# Design review of a nanobody against a thioredoxin domain-containing protein

A loop tyrosine, just ahead of a pair of closely spaced cysteines, marks the site addressed here on a thioredoxin domain-containing protein from Bacteroidota. However plausible they look, all structures and binding effects below are computed, not measured.

Target sequence: MVCLVQAQSVRKVKITELETVIKQSQRPLVINFWATYCKPCLEEMPGLVKAAEQYSKDSVQLILVSLDLEEDYPDKVNSFVKRFKVKGMLYWLDEYDADYFCPRVDSSWSGAIPASLFVNNKTGYRSFQERALTASQVQLQIATMLAPARSQQ

Starting nanobody (VHH): QVQLQESGGGLVQAGGSLRLSCAVSGSTDSISVMDWYRQAPGKQRELVASLYFFVPTIYADSVKGRFTITRDNAKNTVYLQMNSLKPEDTAVYYCHAITMDYGRRPLGKSYWGQGTQVTVSS

In silico complex, binder last:
């Protein structure tokens, strides 16, 4: 038996690449912005990951985007991602100018983390949450995101 | 705003021990994490240990079980206890801190000490 230990590694991404991933997704997305030095980010992460994984059968895709400083990528970021055991897309954002990249995610974003974006391109649903979320709050956001379009009026 | 001063480096025989100290001064209330990094000649700087108050301590695989990072809040000092030293541990060791300033962008800011040389002879 060959046991391949698949280390979760975080892919470097520019904001323009991330915009394309979000815009072109055919799956409902939960996108979380975090950093290893952000205590409330790390506190919310286990519940957020568990809540998003409960909706895997609904095709929900979890995306984690690290805003860590360049000196902490890849080693420290990869160490933390390994702890979360995430089954999703893992990025490190290779940008240093928040005034440039934050508005490309959401025009209301102050740059504070944790922050989460919920997007369903099929229904036009979009919700940006600049705060820590409990597992119940994540579940509510996902349930709302998955609701039929006419119920989102 | 945060200043870091390492001490305790030196020459030691393989199998020996050293304790590095990092004195921390300045605006210490905003420090989110304290780390030790090392850089051997001709190599990239690598993480050795990370100390957080809110998650378990991280160690590089190459030092697990041999190195211990601790903090003395009363002295504003972080320590790296290095046991069972090997020639491969020879490097300049750097103390590192990240502050989190909720009122500014970017959210994290990095501070480095000057480094202290550790040389492990065979």
């Amino acid at each position: 038996m060959v046991c391949l230990v698949q280390a979760q590694s975080v892919r470097k991404v520019k904001i323009t690449e991330l915009e394309t991933v979000i815009k072109q997704s055919q799956r409902p997305l939960v996108i979380n912005f975090w950093a290893t030095y952000c205590k409330p980010c790390l506190e919310e992460m286990p519940g957020l990951v568990k809540a998003a994984e409960q909706y895997s059968k609904d095709s929900v895709q979890l995306i984690l985007v690290s805003l860590d400083l360049e000196e902490d990528y890849p080693d420290k970021v990869n160490s933390f991602v390994k702890r979360f055991k995430v089954k999703g897309m893992l990025y490190w954002l290779d940008e240093y100018d928040a005034d440039y990249f934050c508005p490309r995610v959401d025009s209301s974003w102050s740059g504070a983390i944790p922050a989460s974006l919920f997007v369903n391109n099929k229904t036009g649903y979009r919700s940006f949450q600049e705060r820590a979320l409990t597992a119940s709050q994540v579940q509510l956001q996902i349930a709302t995101m998955l609701a039929p379009a006419r119920s989102q009026q | 705003q945060v200043q870091l001063q390492e001490s305790g480096g030196g020459l030691v025989q393989a199998g020996g021990s050293l304790r590095l100290s990092c004195a921390v001064s300045g605006s210490t209330d905003s420090i989110s994490v304290m780390d030790w990094y090392r850089q051997a000649p001709g190599k990239q700087r690598e993480l050795v240990a990370s100390l957080y108050f809110f998650v378990p301590t991280i160690y590089a695989d190459s030092v697990k079980g041999r190195f211990t990072i601790t903090r003395d809040n009363a002295k504003n000092t972080v320590y790296l206890q290095m046991n069972s030293l090997k020639p491969e541990d020879t490097a300049v060791y750097y103390c590192h801190a990240i502050t989190m300033d909720y009122g500014r962008r970017p959210l994290g800011k990095s501070y480095w000490g000057q480094g202290t040389q550790v040389t492990v002879s065979s």

Numbering is sequential along each chain and follows no antibody scheme. The tyrosine is target Y37, which the starting binder meets with S32 in CDR1 and with I98 and M100 in CDR3. The binder's own Y37, in the framework, hydrogen-bonds to target D72. Each step mutates the parent sequence, meaning the best design so far.

1. D35N/S110T is predicted to impair binding. In CDR1, N35 removes a like-charge pairing with target D72 but reduces the salt bridge with target K76 to a hydrogen bond. In CDR3, T110 gives up a hydrogen bond to target E71 and rests against target L69. Either trade could account for the loss.

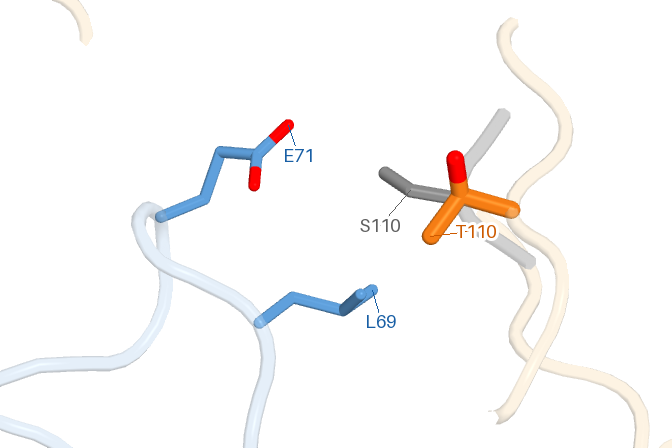
S110T beside target L69 and E71, with the old side chain in gray, the new one in orange and target residues in blue. These views use one predicted model apiece and draw its polar contacts as dashes; the text follows the consensus of the predictions, so the two can differ.

2. S50N, in CDR2, is computed to be unfavorable. The serine only grazes target K76, and the variant cannot be placed reliably on the target. There may be too little room here for a larger amide.

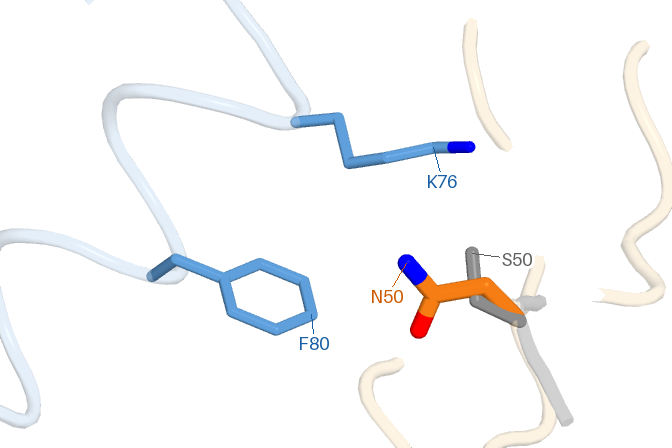
S50N with target K76 and F80.

3. V33D/I58E is predicted to impair binding severely. In the parent, V33 of CDR1 brushes target Y37, while I58 of CDR2 lies against the target helix carrying F80 and R83. The variant yields no dependable complex. Placing carboxylates beside aromatic rings plausibly carries a desolvation cost, though the two effects cannot be separated.

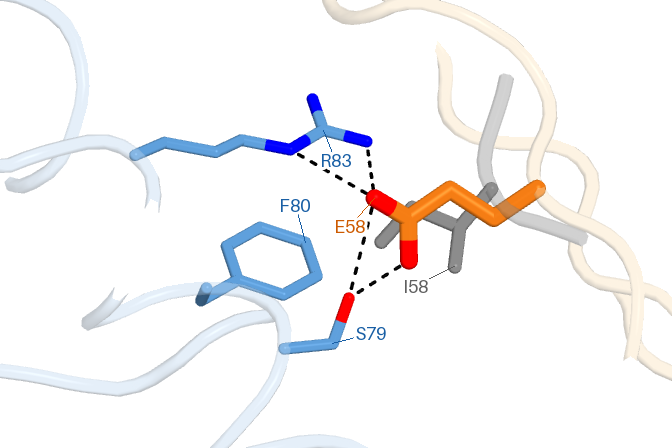
I58E with target S79, F80 and R83.

4. M100F/S110G, both in CDR3, is computed to be favorable and becomes the parent sequence. F100 keeps the methionine's contacts with target Y37 and C38 and also reaches I113, suggesting that a ring suits this nonpolar patch. G110 loses the hydrogen bond to target E71, but binder H96 now supplies one. Binder Y52 gains a hydrogen bond to target T36 and binder V33 settles against target Y37, while binder V55 leaves target L42. Neither mutation can be credited alone.

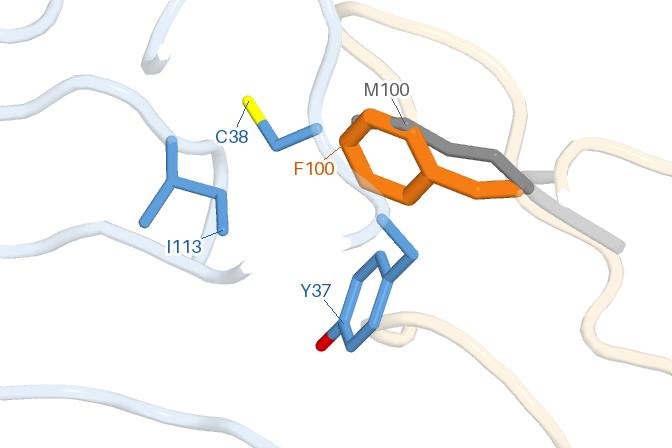
M100F with target Y37, C38 and I113.

5. For F54L/I58R, in CDR2, the computed effect is strongly unfavorable. The parent's F54 leans on target K39 and L42, and its I58 on target F80 and R83. No trustworthy pose emerges for the variant, so repulsion between the new arginine and target R83 is only a possible cause.

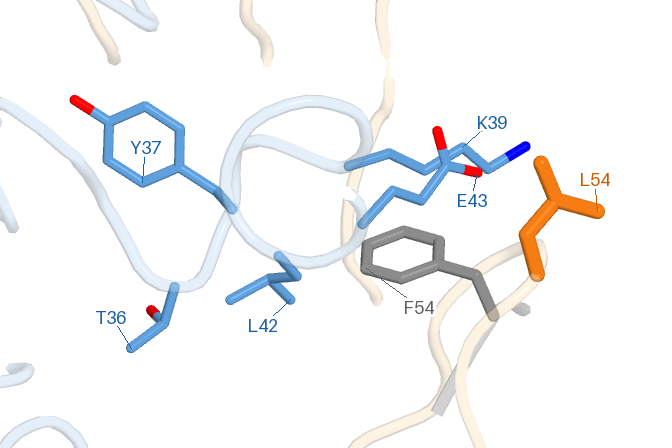
F54L with target T36, Y37, K39, L42 and E43.

6. D35Y is predicted to impair binding greatly. It removes the carboxylate that pairs with target K76 and leaves the binder's placement uncertain. That salt bridge appears to be worth more than relief from nearby target D72, and the bulky ring may also crowd the interface.

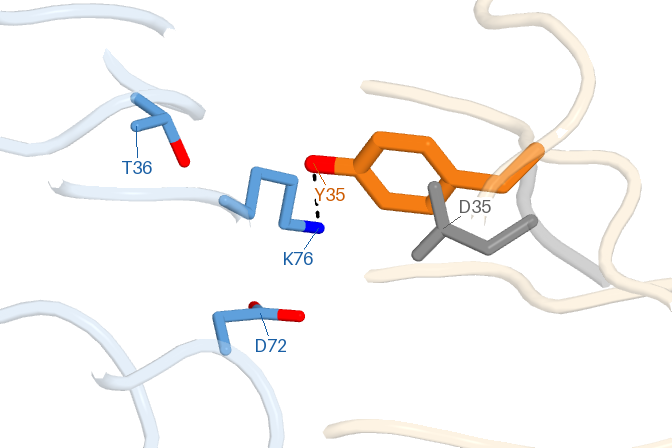
D35Y with target T36, D72 and K76.

7. D35R/Y52Q is computed to be highly unfavorable, with no well-defined complex. Arginine might pair with target D72, but it also puts a positive charge by target K76, the aspartate's former partner. Glutamine replaces a tyrosine that hydrogen-bonds to target T36 and lies against target F80. Both changes could contribute.

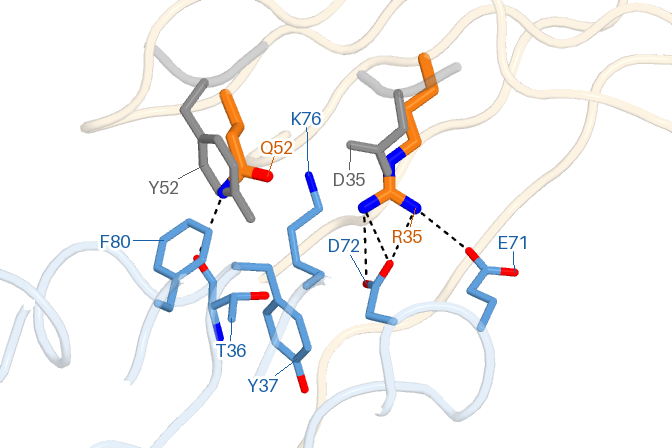
Y52Q and D35R with target T36, Y37, E71, D72, K76 and F80.

8. S50K/G110F is predicted to impair binding sharply. In the current parent, S50 hydrogen-bonds to target K76, so a lysine would bring like charges together. G110 skims target L69 and E71, where a phenyl ring may not fit. These readings rest on the parent's structure, since the variant has no reliable pose.

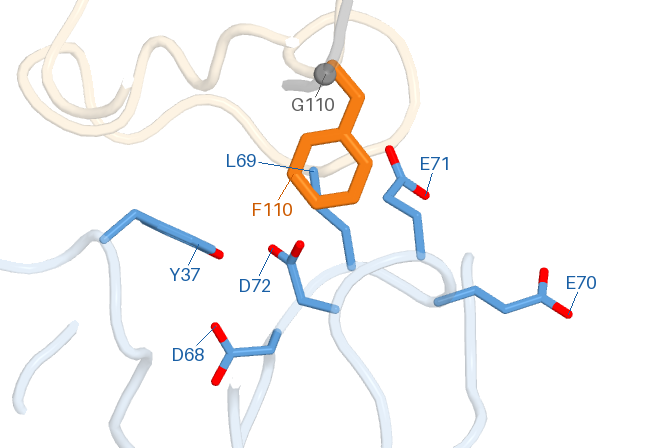
G110F laid onto the parent's pose, near target Y37, L69, E71 and D72.

9. F54T is computed to be unfavorable. Threonine still touches target K39 but falls short of target L42, which the phenylalanine also covers. Hydrophobic contact is lost with nothing gained elsewhere, the likely reason for the decline.

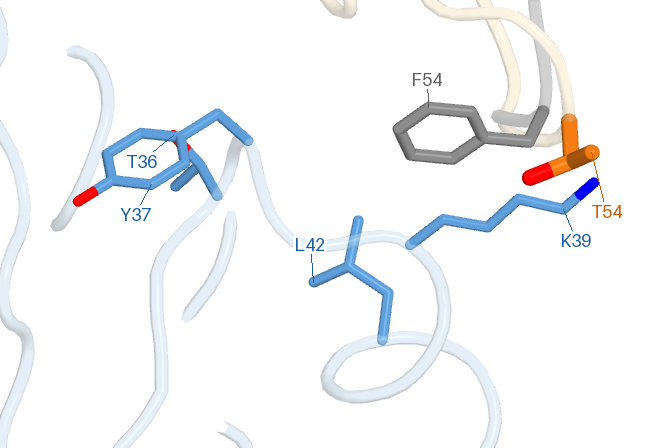
F54T with target T36, Y37, K39 and L42.

10. F54N is predicted to improve binding and is carried forward. N54 has no persistent contact with the target, but its neighbors engage: binder F53 now lies against target Y37 and K39, and binder Y52 against target K76. Meanwhile, binder V55 leaves target F80 and binder R105 leaves target S110. The benefit seems to come from a rearrangement of CDR2 that threonine does not produce, although the contacts do not show why asparagine allows it.

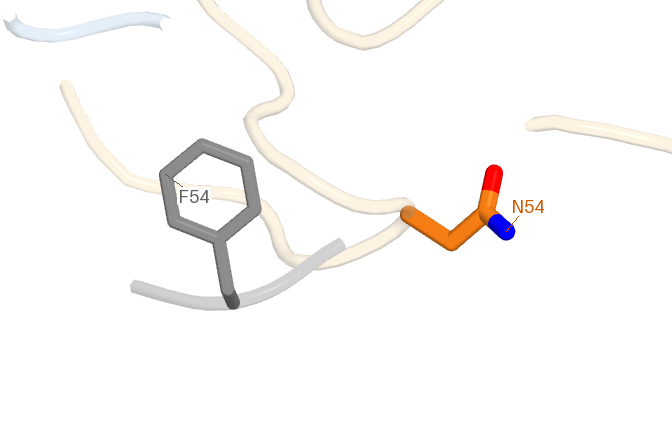
F54N, with the earlier binder laid onto the variant's pose and no target residue close enough to draw.

11. S32D/R105L is computed to be very unfavorable. D32 loses the serine's hydrogen bond to the backbone of target Y37, perhaps because a carboxylate cannot donate one. In CDR3, L105 forfeits a salt bridge with target D99 and hardly reaches target G111. Binder Y52 also shifts from target T36 and K76 toward K39, so the disturbance extends beyond the mutated positions.

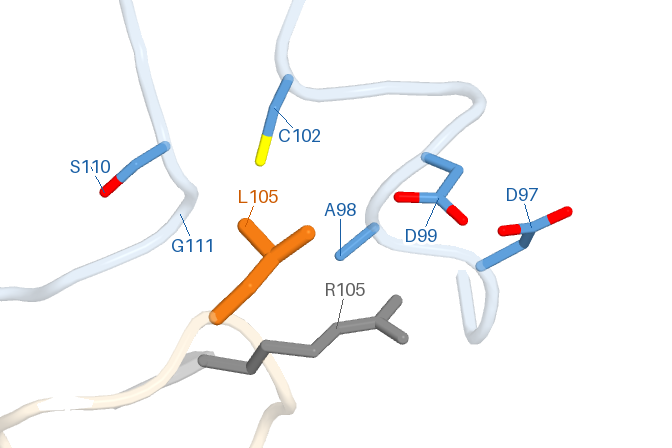
R105L with target D97, A98, D99, C102, S110 and G111.

12. Y52F is predicted to impair binding. The tyrosine hydrogen-bonds to target T36 and nestles among target T36, Y37, K76 and F80. Phenylalanine retains only target Y37 from that set and moves toward K39 and L42, while binder F53 loses target Y37 and L42. Since only the hydroxyl is removed, it probably holds the ring, and with it the loop, in position.

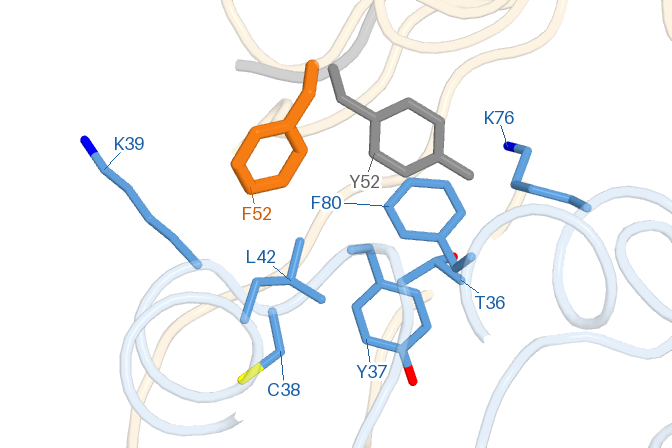
Y52F with target T36, Y37, K39, L42, K76 and F80.

13. Y102E/R105G, in CDR3, is computed to be favorable and joins the parent sequence. Both positions lose contact: E102 only skirts target P40, where tyrosine covers P40 and P114, and G105 drops the salt bridge with target D99. However, binder P106 gains packing against target F101 and C102, as does binder S32 against target Y37. Glycine's flexibility may help seat the adjacent proline, but its effect is not isolated from that of E102.

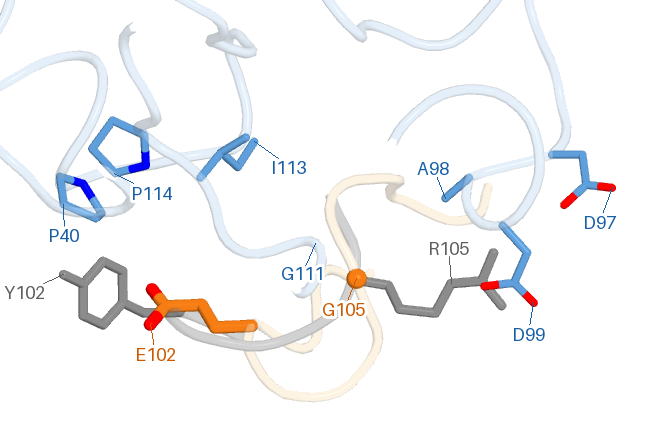
Y102E and R105G with target P40, D99, G111 and P114.

14. Y52F/R104S is predicted to impair binding substantially. F52 lacks the parent's hydrogen bonds to target T36 and K76 and again slides toward target K39 and L42. Binder F53 loses target Y37 and L42, and framework L47 loses target K76. Binder position 104 has no lasting target contact with either side chain, so the contacts leave its role unexplained.

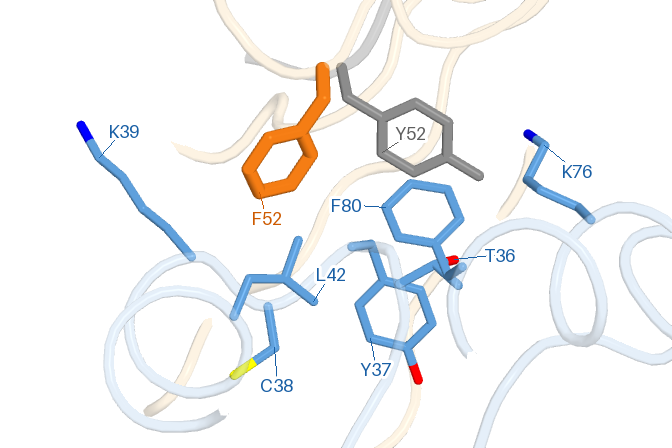
Y52F among target T36, Y37, C38, K39, L42, K76 and F80.

15. With Y52F/G103A, the computed result is strongly unfavorable, and no credible pose is found. The hydroxyl that bonds to target T36 and K76 is again absent. Binder G103 makes no regular contact with the target, though alanine could restrict a backbone shape that CDR3 needs.

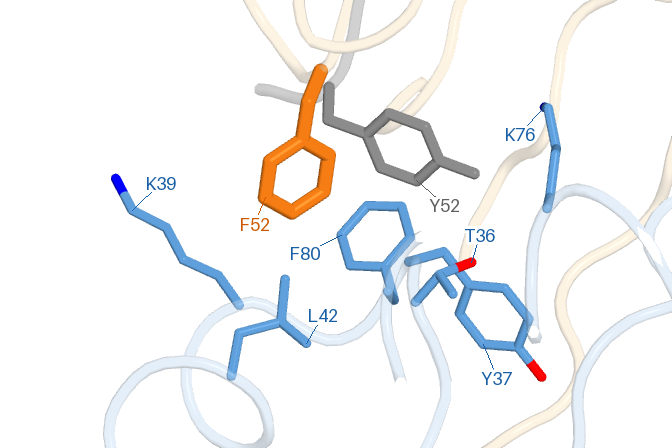
Y52F laid onto the parent's pose, near target T36, Y37, K76 and F80.

16. Y52F/V55G is computed to be unfavorable. This time F52 stays against target T36 and F80, but the hydrogen bonds are gone, and binder F53 disengages from target Y37, K39 and L42. Binder position 55 has no stable contact before or after. Ring packing alone apparently does not replace the tyrosine's polar interactions.

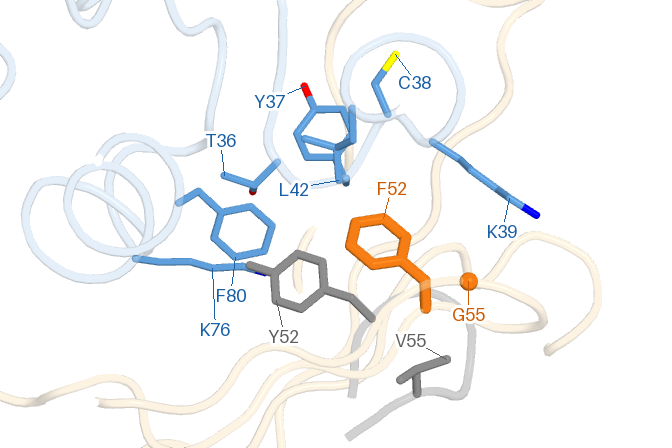
Y52F and V55G with target T36, Y37, K39, L42, K76 and F80.

17. F100A/P106G is predicted to impair binding. A100 scarcely reaches target Y37 and loses target C38 and I113. G106 keeps a backbone hydrogen bond to target Y37 and adds one to the backbone of target G111, but sheds the proline's packing against target L67, A98, F101, C102, G111 and I113. The added bond seemingly cannot repay the nonpolar surface lost at the two positions.

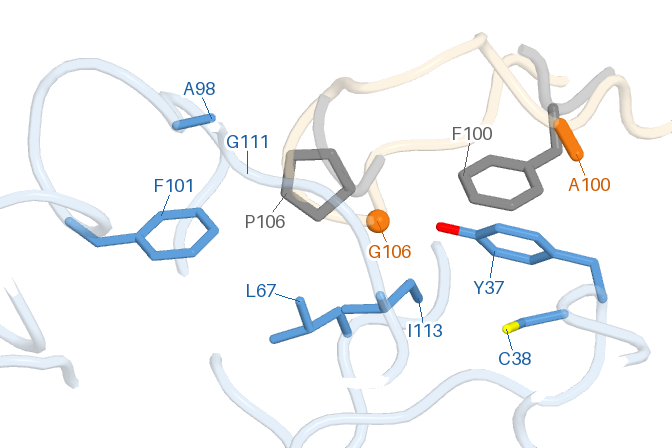
P106G and F100A with target Y37, C38, L67, A98, F101, G111 and I113.

The best design overall comes from step 13 and carries F54N/M100F/Y102E/R105G/S110G. It is predicted to bind far better than the starting nanobody, and its interface is modelled with confidence.

Final sequence: QVQLQESGGGLVQAGGSLRLSCAVSGSTDSISVMDWYRQAPGKQRELVASLYFNVPTIYADSVKGRFTITRDNAKNTVYLQMNSLKPEDTAVYYCHAITFDEGRGPLGKGYWGQGTQVTVSS

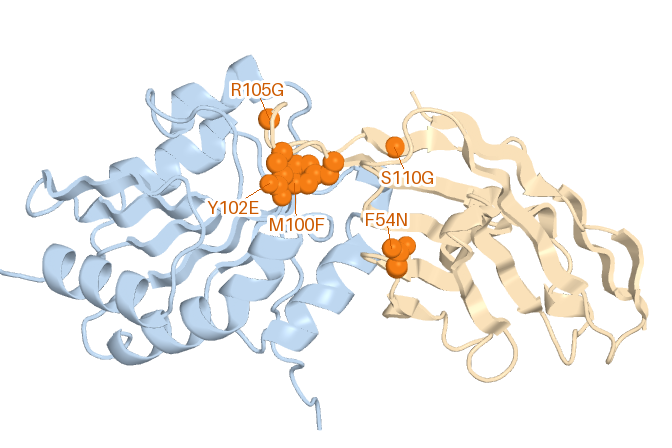
The whole final complex, with the target in pale blue, the binder in pale orange and side chains that differ from the start as orange spheres.

The predictions favor a binder that surrounds target Y37. Binder V33, F53, I98 and F100 provide nonpolar packing around it, while S32 and the backbones of P106 and G108 provide hydrogen bonds. In CDR3, the favored combination is an aromatic ring at 100, reaching target C38 and I113, and a proline at 106, covering the patch around target L67, F101 and C102.

Around target K76, the models prefer specific polar groups on the binder: aspartate at 35 for the salt bridge, a small serine at 50, and tyrosine at 52, which bonds to target T36 and K76 while resting on F80. Binder I58 adds hydrophobic contact with target F80, and binder H96 bonds to target E71. Binder positions 54, 102, 105 and 110 need little direct contact, and their substitutions coincide with closer engagement by other residues.

The predictions argue most clearly against removing the hydroxyl of binder Y52, replacing D35 or enlarging S50, and they favor asparagine but not threonine at 54. Charges at binder 32, 33 or 58, bulk at 110, and small residues at 100 and 106 also look best avoided, although that evidence comes only from paired mutations.